# Mutating a minibinder against an F5/8 type C domain

The target was an F5/8 type C domain-containing protein from Sporadotrichida, and the sequence used may represent just one of its domains. The binding site spanned the target's N-terminal stretch and the neighboring strands and loops.

Target sequence: MEVKCATSFDERFDPNNVLNKDSKKFWVTTGLYPHELLIDLGGTKPINEIKFISTGARKIVIEGCKTTNASEFKKVGESKELMNKTGIQNETVRLTDAAPYCLIKFTIQEGWDDFTSVHNIDFN

Starting sequence of the 63-residue minibinder: GNELKEKIQILLSLAASFDPPLAEEMKRYAKENPGKSDEEIAAVYAEMLEELFAKRGQRIRVN

Modelled complex:
Amino acid sequence: MEVKCATSFDERFDPNNVLNKDSKKFWVTTGLYPHELLIDLGGTKPINEIKFISTGARKIVIEGCKTTNASEFKKVGESKELMNKTGIQNETVRLTDAAPYCLIKFTIQEGWDDFTSVHNIDFN
Amino acid sequence: GNELKEKIQILLSLAASFDPPLAEEMKRYAKENPGKSDEEIAAVYAEMLEELFAKRGQRIRVN
């Protein structure tokens, strides 16, 4: 798995850190919402839910693409409005269209703060 | 292989999501420059997107 695209990042905190289980590593956003990660799953993978660990996020939208050419994304899930709290948000988004995907787009649509951090995204 | 064609499509998809007029400009560039290689097209598309995101105060990365 690899992050193919990040629409914002801080050079000190590699976007690929979201695929690492080490909670001390993270991706931090810069600039304006929305912020997107395009994640290549390393082949076709059946996905039922996505779990993520974040700070400052308000709304997450999940899109899936069944091909590697990134031409047809469809919305396959979204979070509830996340709690505006100090500290770690730990959330699970069950996909409305559980299926095999090649690419997942993880979008921070809205946040509570000027920036958001994401420490892990897990695909089940 | 098709890795450059996939990158070109990712760049177009990203432009369409954030600035549809830019995505149309990118398509027009390719149509008006049919002799350019996929490598040249990808490089031009990347520059156009970097400029868009620079105006938003942010850097993109496309692998």

All structures and binding outcomes here were computed, and none came from measurement.

At the start, the binder's first helix lay against target residues including E36, L38 and A70. Its third helix touched target T7, and its C-terminal tail ran along the target's N-terminal stretch. Each variant was made from, and compared with, the best design so far, called the baseline. Mutations always refer to the binder.

## Q9S and R59K

The Q9S/R59K variant was predicted to enhance affinity. In the first helix, Q9 had only grazed the target, whereas S9 packed against target N69 and hydrogen-bonded to its backbone. In the tail, K59 kept the arginine's packing on target F9 and its salt bridge to target E11. The new hydrogen bond was a plausible source of the gain, but neither mutation was tested alone. Both were carried forward.

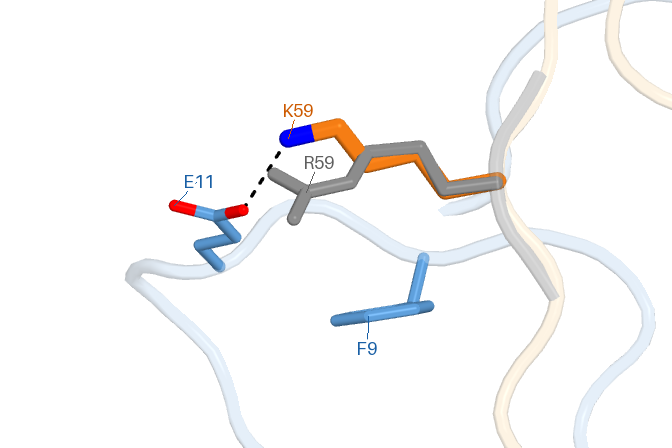
R59K is shown beside target F9 and E11, with the old side chain in gray, the new one in orange and target residues in blue. The close-ups each come from a single predicted structure, whose polar contacts are dashed; the discussion ignores those that don't recur across predictions.

## K59L

Modeling suggested that K59L greatly loosened binding, and no reliable complex emerged. Leucine could not preserve the lysine's salt bridge to target E11, and a branched hydrophobic group probably suited this charged neighborhood less than a long polar one. The baseline kept K59.

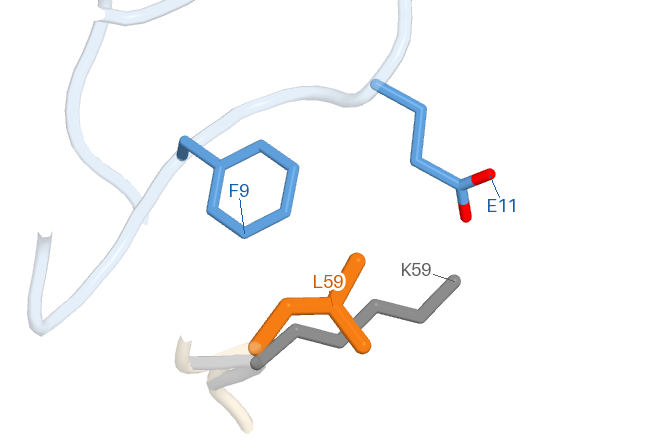
K59L is shown with target F9 and E11.

## S13D and S17H

With S13D and S17H, predicted binding was diminished. In the first helix, D13 traded the serine's hydrogen bond to the backbone of target A70 for packing on that residue and a salt bridge to target K105. H17, like S17, hydrogen-bonded to target E36. Elsewhere, binder L14 lost its packing on target T7, and binder R56 its packing on target L32. The bulkier histidine may have shifted the binder, although the two effects could not be separated. The pair was discarded.

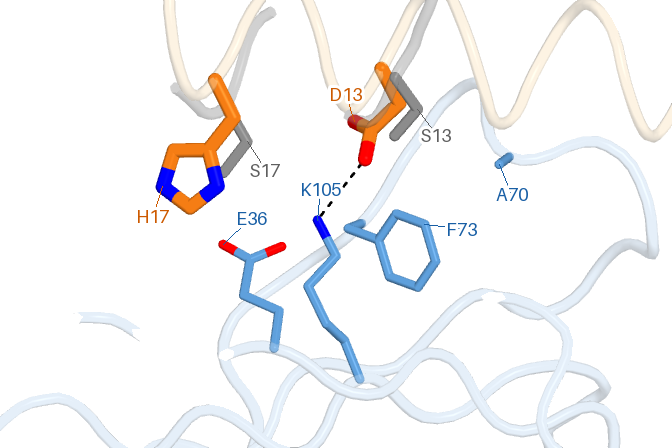
S13D and S17H are shown with target E36, A70, F73 and K105.

## Q58Y

The computed affinity of Q58Y trailed far behind that of the baseline. Q58, in the tail, had hydrogen-bonded to the backbone of target T7 and L32 while packing on target S8 and G31. Tyrosine gave no dependable binding geometry, probably because its rigid ring could not reproduce the bridge made by a slender amide. Q58 stayed.

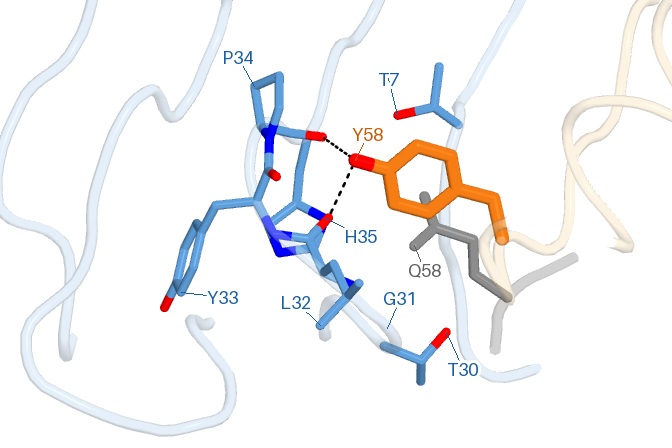
Q58Y is shown with target T7 and the stretch from T30 to H35.

## G57D

Calculations indicated that G57D strongly disfavored complex formation, leaving the binder without a credible placement. G57 had only brushed target G31, so lost contacts did not explain the result. Glycine can adopt backbone angles that are costly for other residues, and the turn from the third helix into the tail may have needed them. The mutation was dropped.

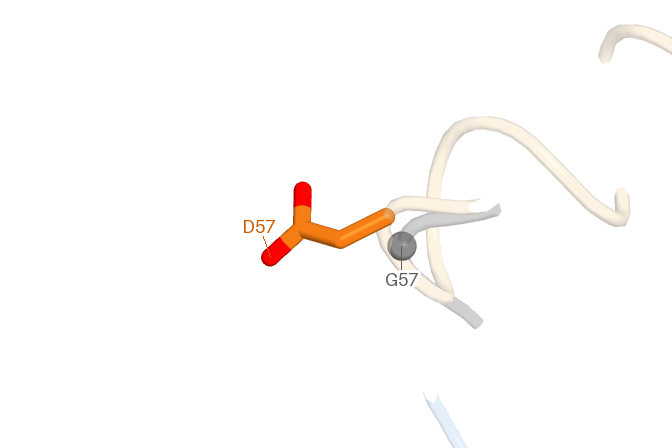
G57D is shown, with no target residue close enough to be drawn.

## F53Y

Following F53Y, predicted binding was severely impaired. F53, in the third helix, had packed on target T7, but the tyrosine variant could not be positioned with confidence. Since the two side chains differ only by a hydroxyl, this spot may have lacked room for it or a partner to bond with it. F53 was retained.

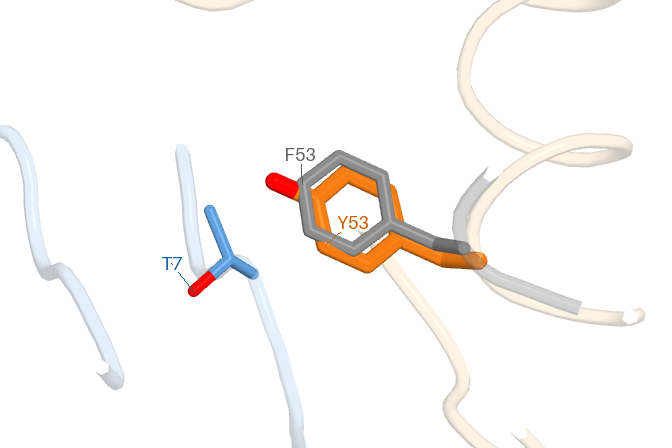
F53Y is shown with target T7.

## N63E

N63E was predicted to be roughly neutral for affinity. At the binder's C-terminus, glutamate gave up hydrogen bonds to target E2 and the backbone of target V3, and brought a like charge near E2. It kept the packing and main-chain hydrogen bond with target K4. These, with new contacts from binder S9 and K59, may have offset the losses. The baseline kept N63.

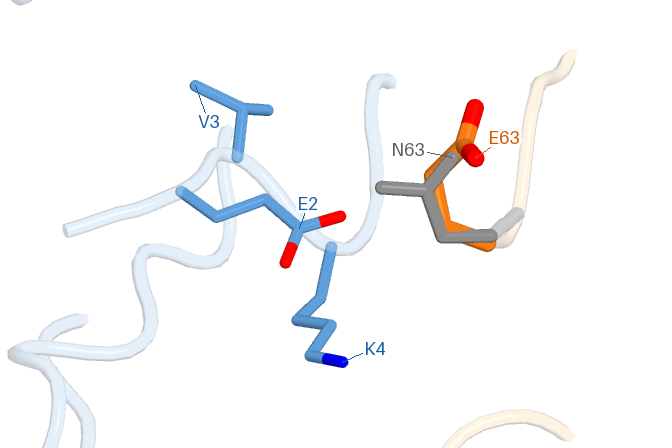
N63E is shown with target E2, V3 and K4.

## R61Y

The modeled complex suggested that R61Y tightened binding substantially. R61, in the tail, had packed on target F9 and P15 and formed a salt bridge with target D14. Tyrosine gave up the salt bridge but extended the packing to target V3, K4 and C5 and hydrogen-bonded to target N16. The main-chain hydrogen bond to target A6 persisted, and binder K59 gained one to target F9.

Covering this largely nonpolar patch with a ring was apparently worth more than the ion pair, which at a protein surface must compete with water. This variant became the baseline.

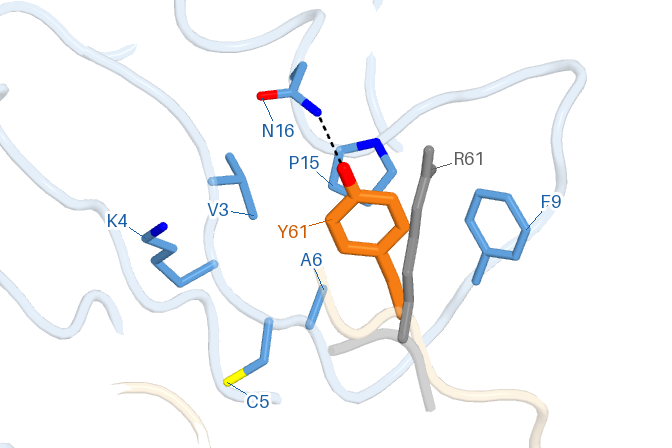
R61Y is shown with target V3, K4, C5, A6, F9, P15 and N16.

## S17D

In the presence of S17D, modeled binding appeared enhanced. S17 had by now hydrogen-bonded to both E36 and K105 of the target. Aspartate formed a salt bridge with K105 and packed against E36, despite their like charges. Attraction to the lysine seemed to outweigh that repulsion, and D17 was carried forward.

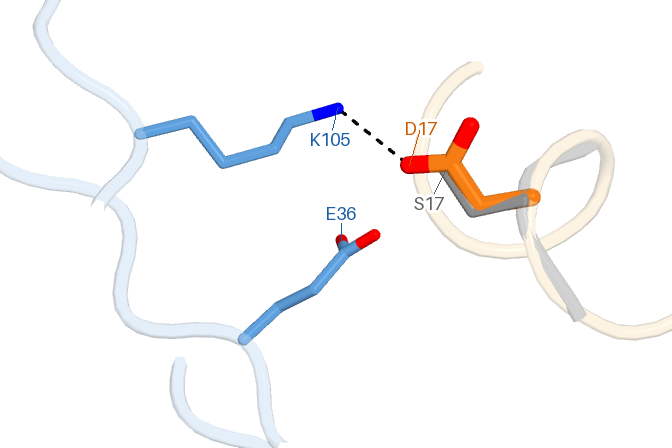
S17D is shown with target E36 and K105.

## E6D and S13N

The predicted affinity conferred by E6D and S13N exceeded that of the baseline. In the first helix, E6 had packed on target T68 with its charge near target D40. The shorter D6 avoided that close approach, hydrogen-bonded to T68 and also packed on target N69. N13 kept the serine's hydrogen bond to target K105 and packed on target F73 instead of A70. Either mutation could have supplied the gain, and both joined the baseline.

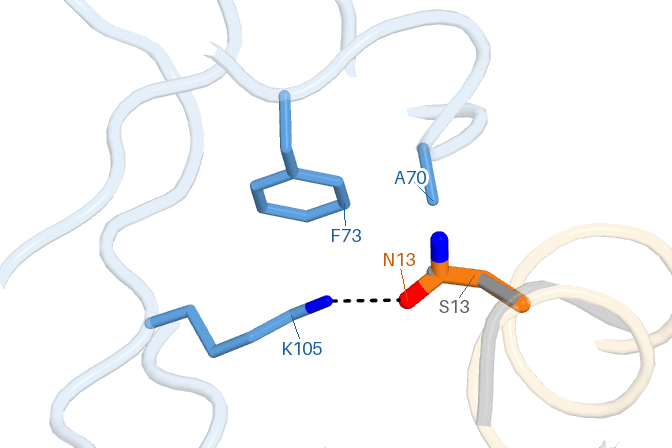
S13N is shown with target A70, F73 and K105.

## L14N and F53Y

Calculations indicated that L14N with F53Y strongly disfavored the complex, and no trustworthy arrangement was found. L14, in the first helix, had only lightly touched target C5, T7 and E36, while F53 had packed on T7. Asparagine may have weakened hydrophobic packing within the binder, but F53Y alone had already caused a similar collapse, so the effect of L14N remained unknown. Neither was kept.

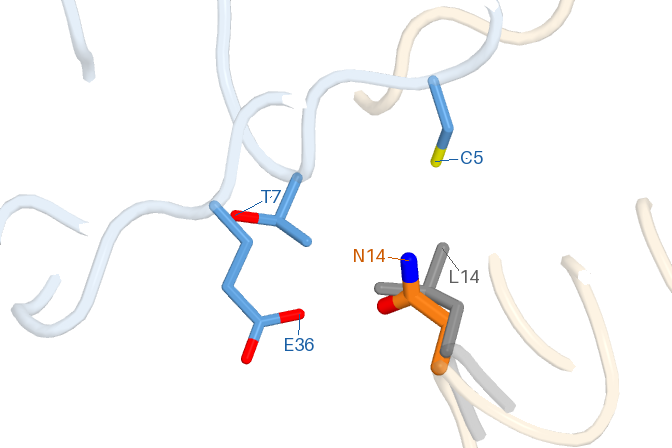
L14N is shown with target C5, T7 and E36.

## D17H and F53Y

Following D17H and F53Y, the modeled complex showed greatly impaired binding. This time Y53 did pack on target T7. H17 hydrogen-bonded to target E36 but lacked the salt bridge to target K105, and binder N13 also lost its hold on K105 and target F73. Disengaging the lysine probably added to the cost of the tyrosine, though their shares were unresolved. The baseline stood.

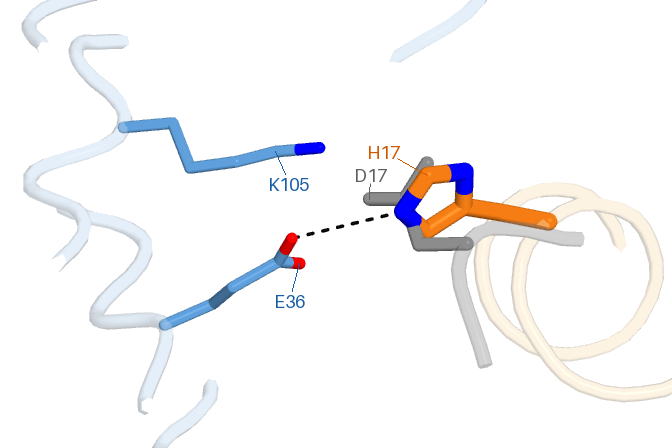
D17H is shown with target E36 and K105.

## D17S

The reversion D17S was predicted to reduce affinity. Serine scarcely reached target E36, the salt bridge to target K105 vanished, and binder N13 lost its hydrogen bond to the same lysine. As a single mutation, this supported the inference that the carboxylate helped anchor the first helix. D17 was retained.

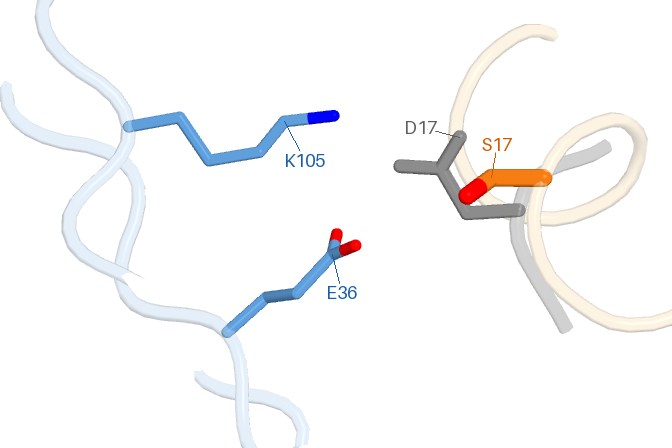
D17S is shown with target E36 and K105.

## D17Q and V62D

Modeling suggested that D17Q with V62D loosened binding sharply. Q17 replaced the salt bridge with hydrogen bonds to target E36 and K105, while binder N13 again lost K105 and target F73. In the tail, both V62 and D62 made only glancing contact with the target. Losing the charge at position 17 probably contributed, but aspartate, which favors extended backbones less than valine does, may also have unsettled the tail. Both were rejected.

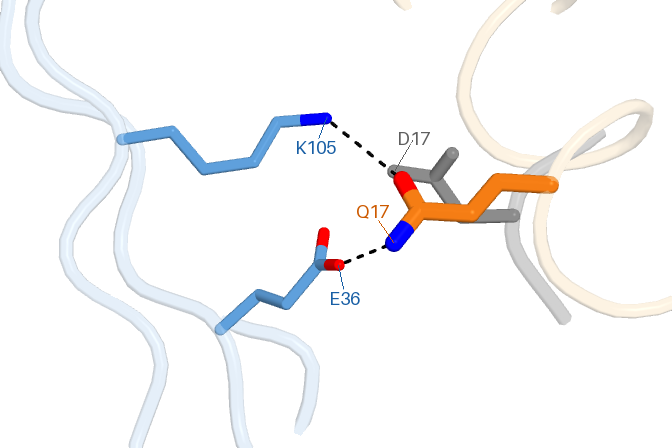
D17Q is shown with target E36 and K105.

## K59Q and Y61I

With K59Q and Y61I, predicted binding appeared diminished. Q59 kept the main-chain hydrogen bond to target F9 and packed against that residue. I61 remained bonded to the backbone of target A6 and packed on A6 and F9, but lost the tyrosine's contacts with target V3, K4, C5, P15 and N16. The smaller footprint was the likelier cause, although it was not isolated. The pair was not adopted.

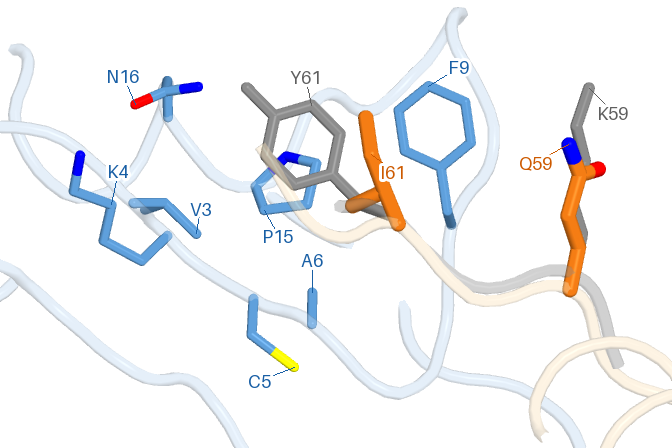
Y61I and K59Q are shown with target V3, K4, C5, A6, F9, P15 and N16.

## Y61F

The computed affinity of Y61F roughly equaled that of the baseline. Phenylalanine preserved the packing and the main-chain hydrogen bond, losing only the hydrogen bond to target N16. The ring, rather than the hydroxyl, therefore seemed to provide the benefit. Y61 stayed.

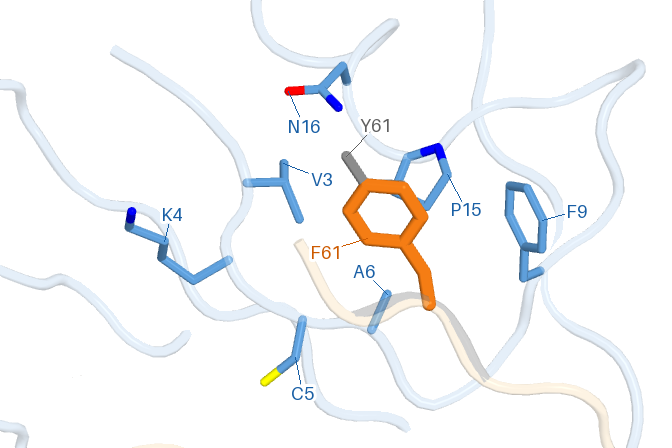
Y61F is shown with target V3, K4, C5, A6, F9, P15 and N16.

## I10F

Calculations indicated that I10F strongly disfavored complex formation. I10, in the first helix, had packed on target K4, L38 and A70. Phenylalanine kept these partners and added target N69, but binder D6 lost its contacts with target T68 and N69. The larger ring probably pushed the start of the helix out of place, so extra local contact came at a neighbor's expense. I10 was kept.

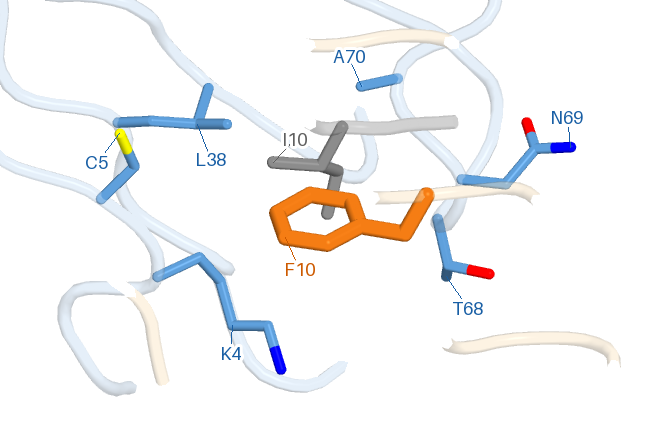
I10F is shown with target K4, C5, L38, T68, N69 and A70.

## N13D and I60L

Following N13D and I60L, predicted binding was essentially unchanged. D13 turned the hydrogen bond with target K105 into a salt bridge and packed on target A70 as well as F73. In the tail, L60 only skimmed target T7, against which I60 had packed. A gain and a loss may have canceled, or both effects may have been small. The baseline was left as it was.

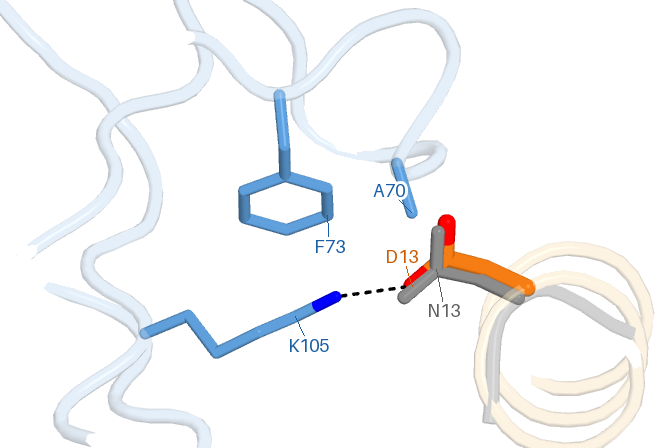
N13D is shown with target A70, F73 and K105.

## F53P

F53P was predicted to reduce affinity greatly. Proline lost the packing on target T7 and made no lasting contact of its own, while binder I10 and N13 also lost contacts. Besides removing the aromatic ring, proline lacks the amide hydrogen used in helical bonding and probably distorted the third helix. It was discarded.

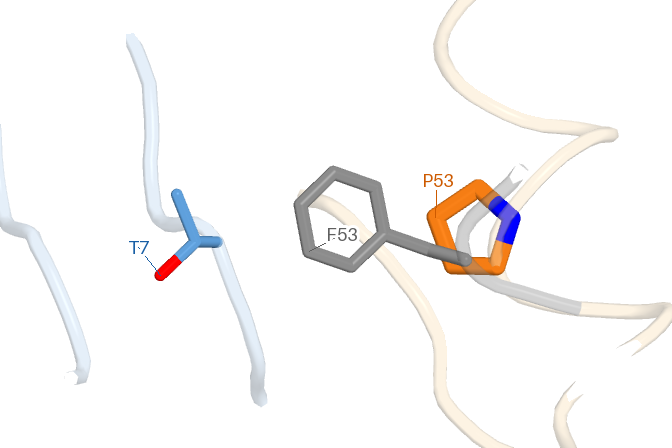
F53P is shown with target T7.

## The resulting design

The best design carried E6D, Q9S, S13N, S17D, R59K and R61Y. It was predicted to bind far better than the starting design, with a confidently modeled interface.

Final sequence: GNELKDKISILLNLAADFDPPLAEEMKRYAKENPGKSDEEIAAVYAEMLEELFAKRGQKIYVN

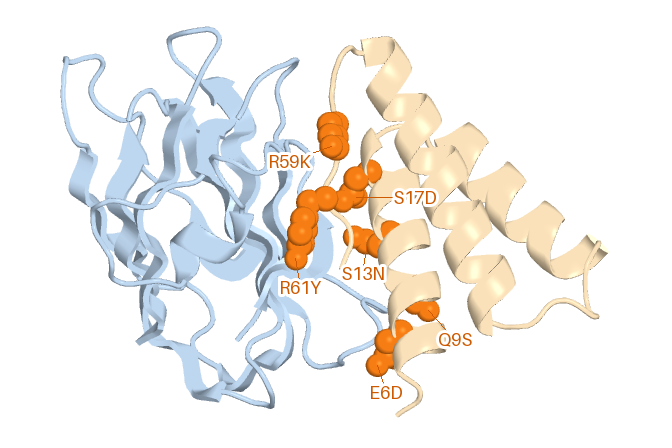
The final complex is shown with the target in pale blue, the binder in pale orange and the side chains that differ from the start as orange spheres.

## What the target wanted from a binder

In the binder's tail, the predictions favored an aromatic ring at position 61, either tyrosine or phenylalanine, spread over target V3, K4, C5, F9 and P15. They also favored glycine at 57, glutamine at 58 to bridge the backbone of target T7 and L32, and a long polar residue such as lysine at 59. Main-chain hydrogen bonds from positions 59, 61 and 63 aligned the tail with the target, and position 63 accepted either asparagine or glutamate.

In the first helix, the predictions favored aspartate at 17, paired with target K105, and isoleucine at 10, against target L38 and A70. Small polar residues at 6, 9 and 13 suited target T68, N69 and K105, although their benefits were seen only in paired mutations. Binder F18 packed on target T7, P34 and E36 but was never varied. In the third helix, phenylalanine was preferred at 53, against target T7.

The calculations argued against tyrosine or proline at 53, aspartate at 57, tyrosine at 58, leucine at 59, phenylalanine at 10 and giving up the negative charge at 17. Added bulk was predicted to pay off over the patch beside position 61, but to be costly at positions 10, 53 and 58, where the existing side chains already appeared to fit.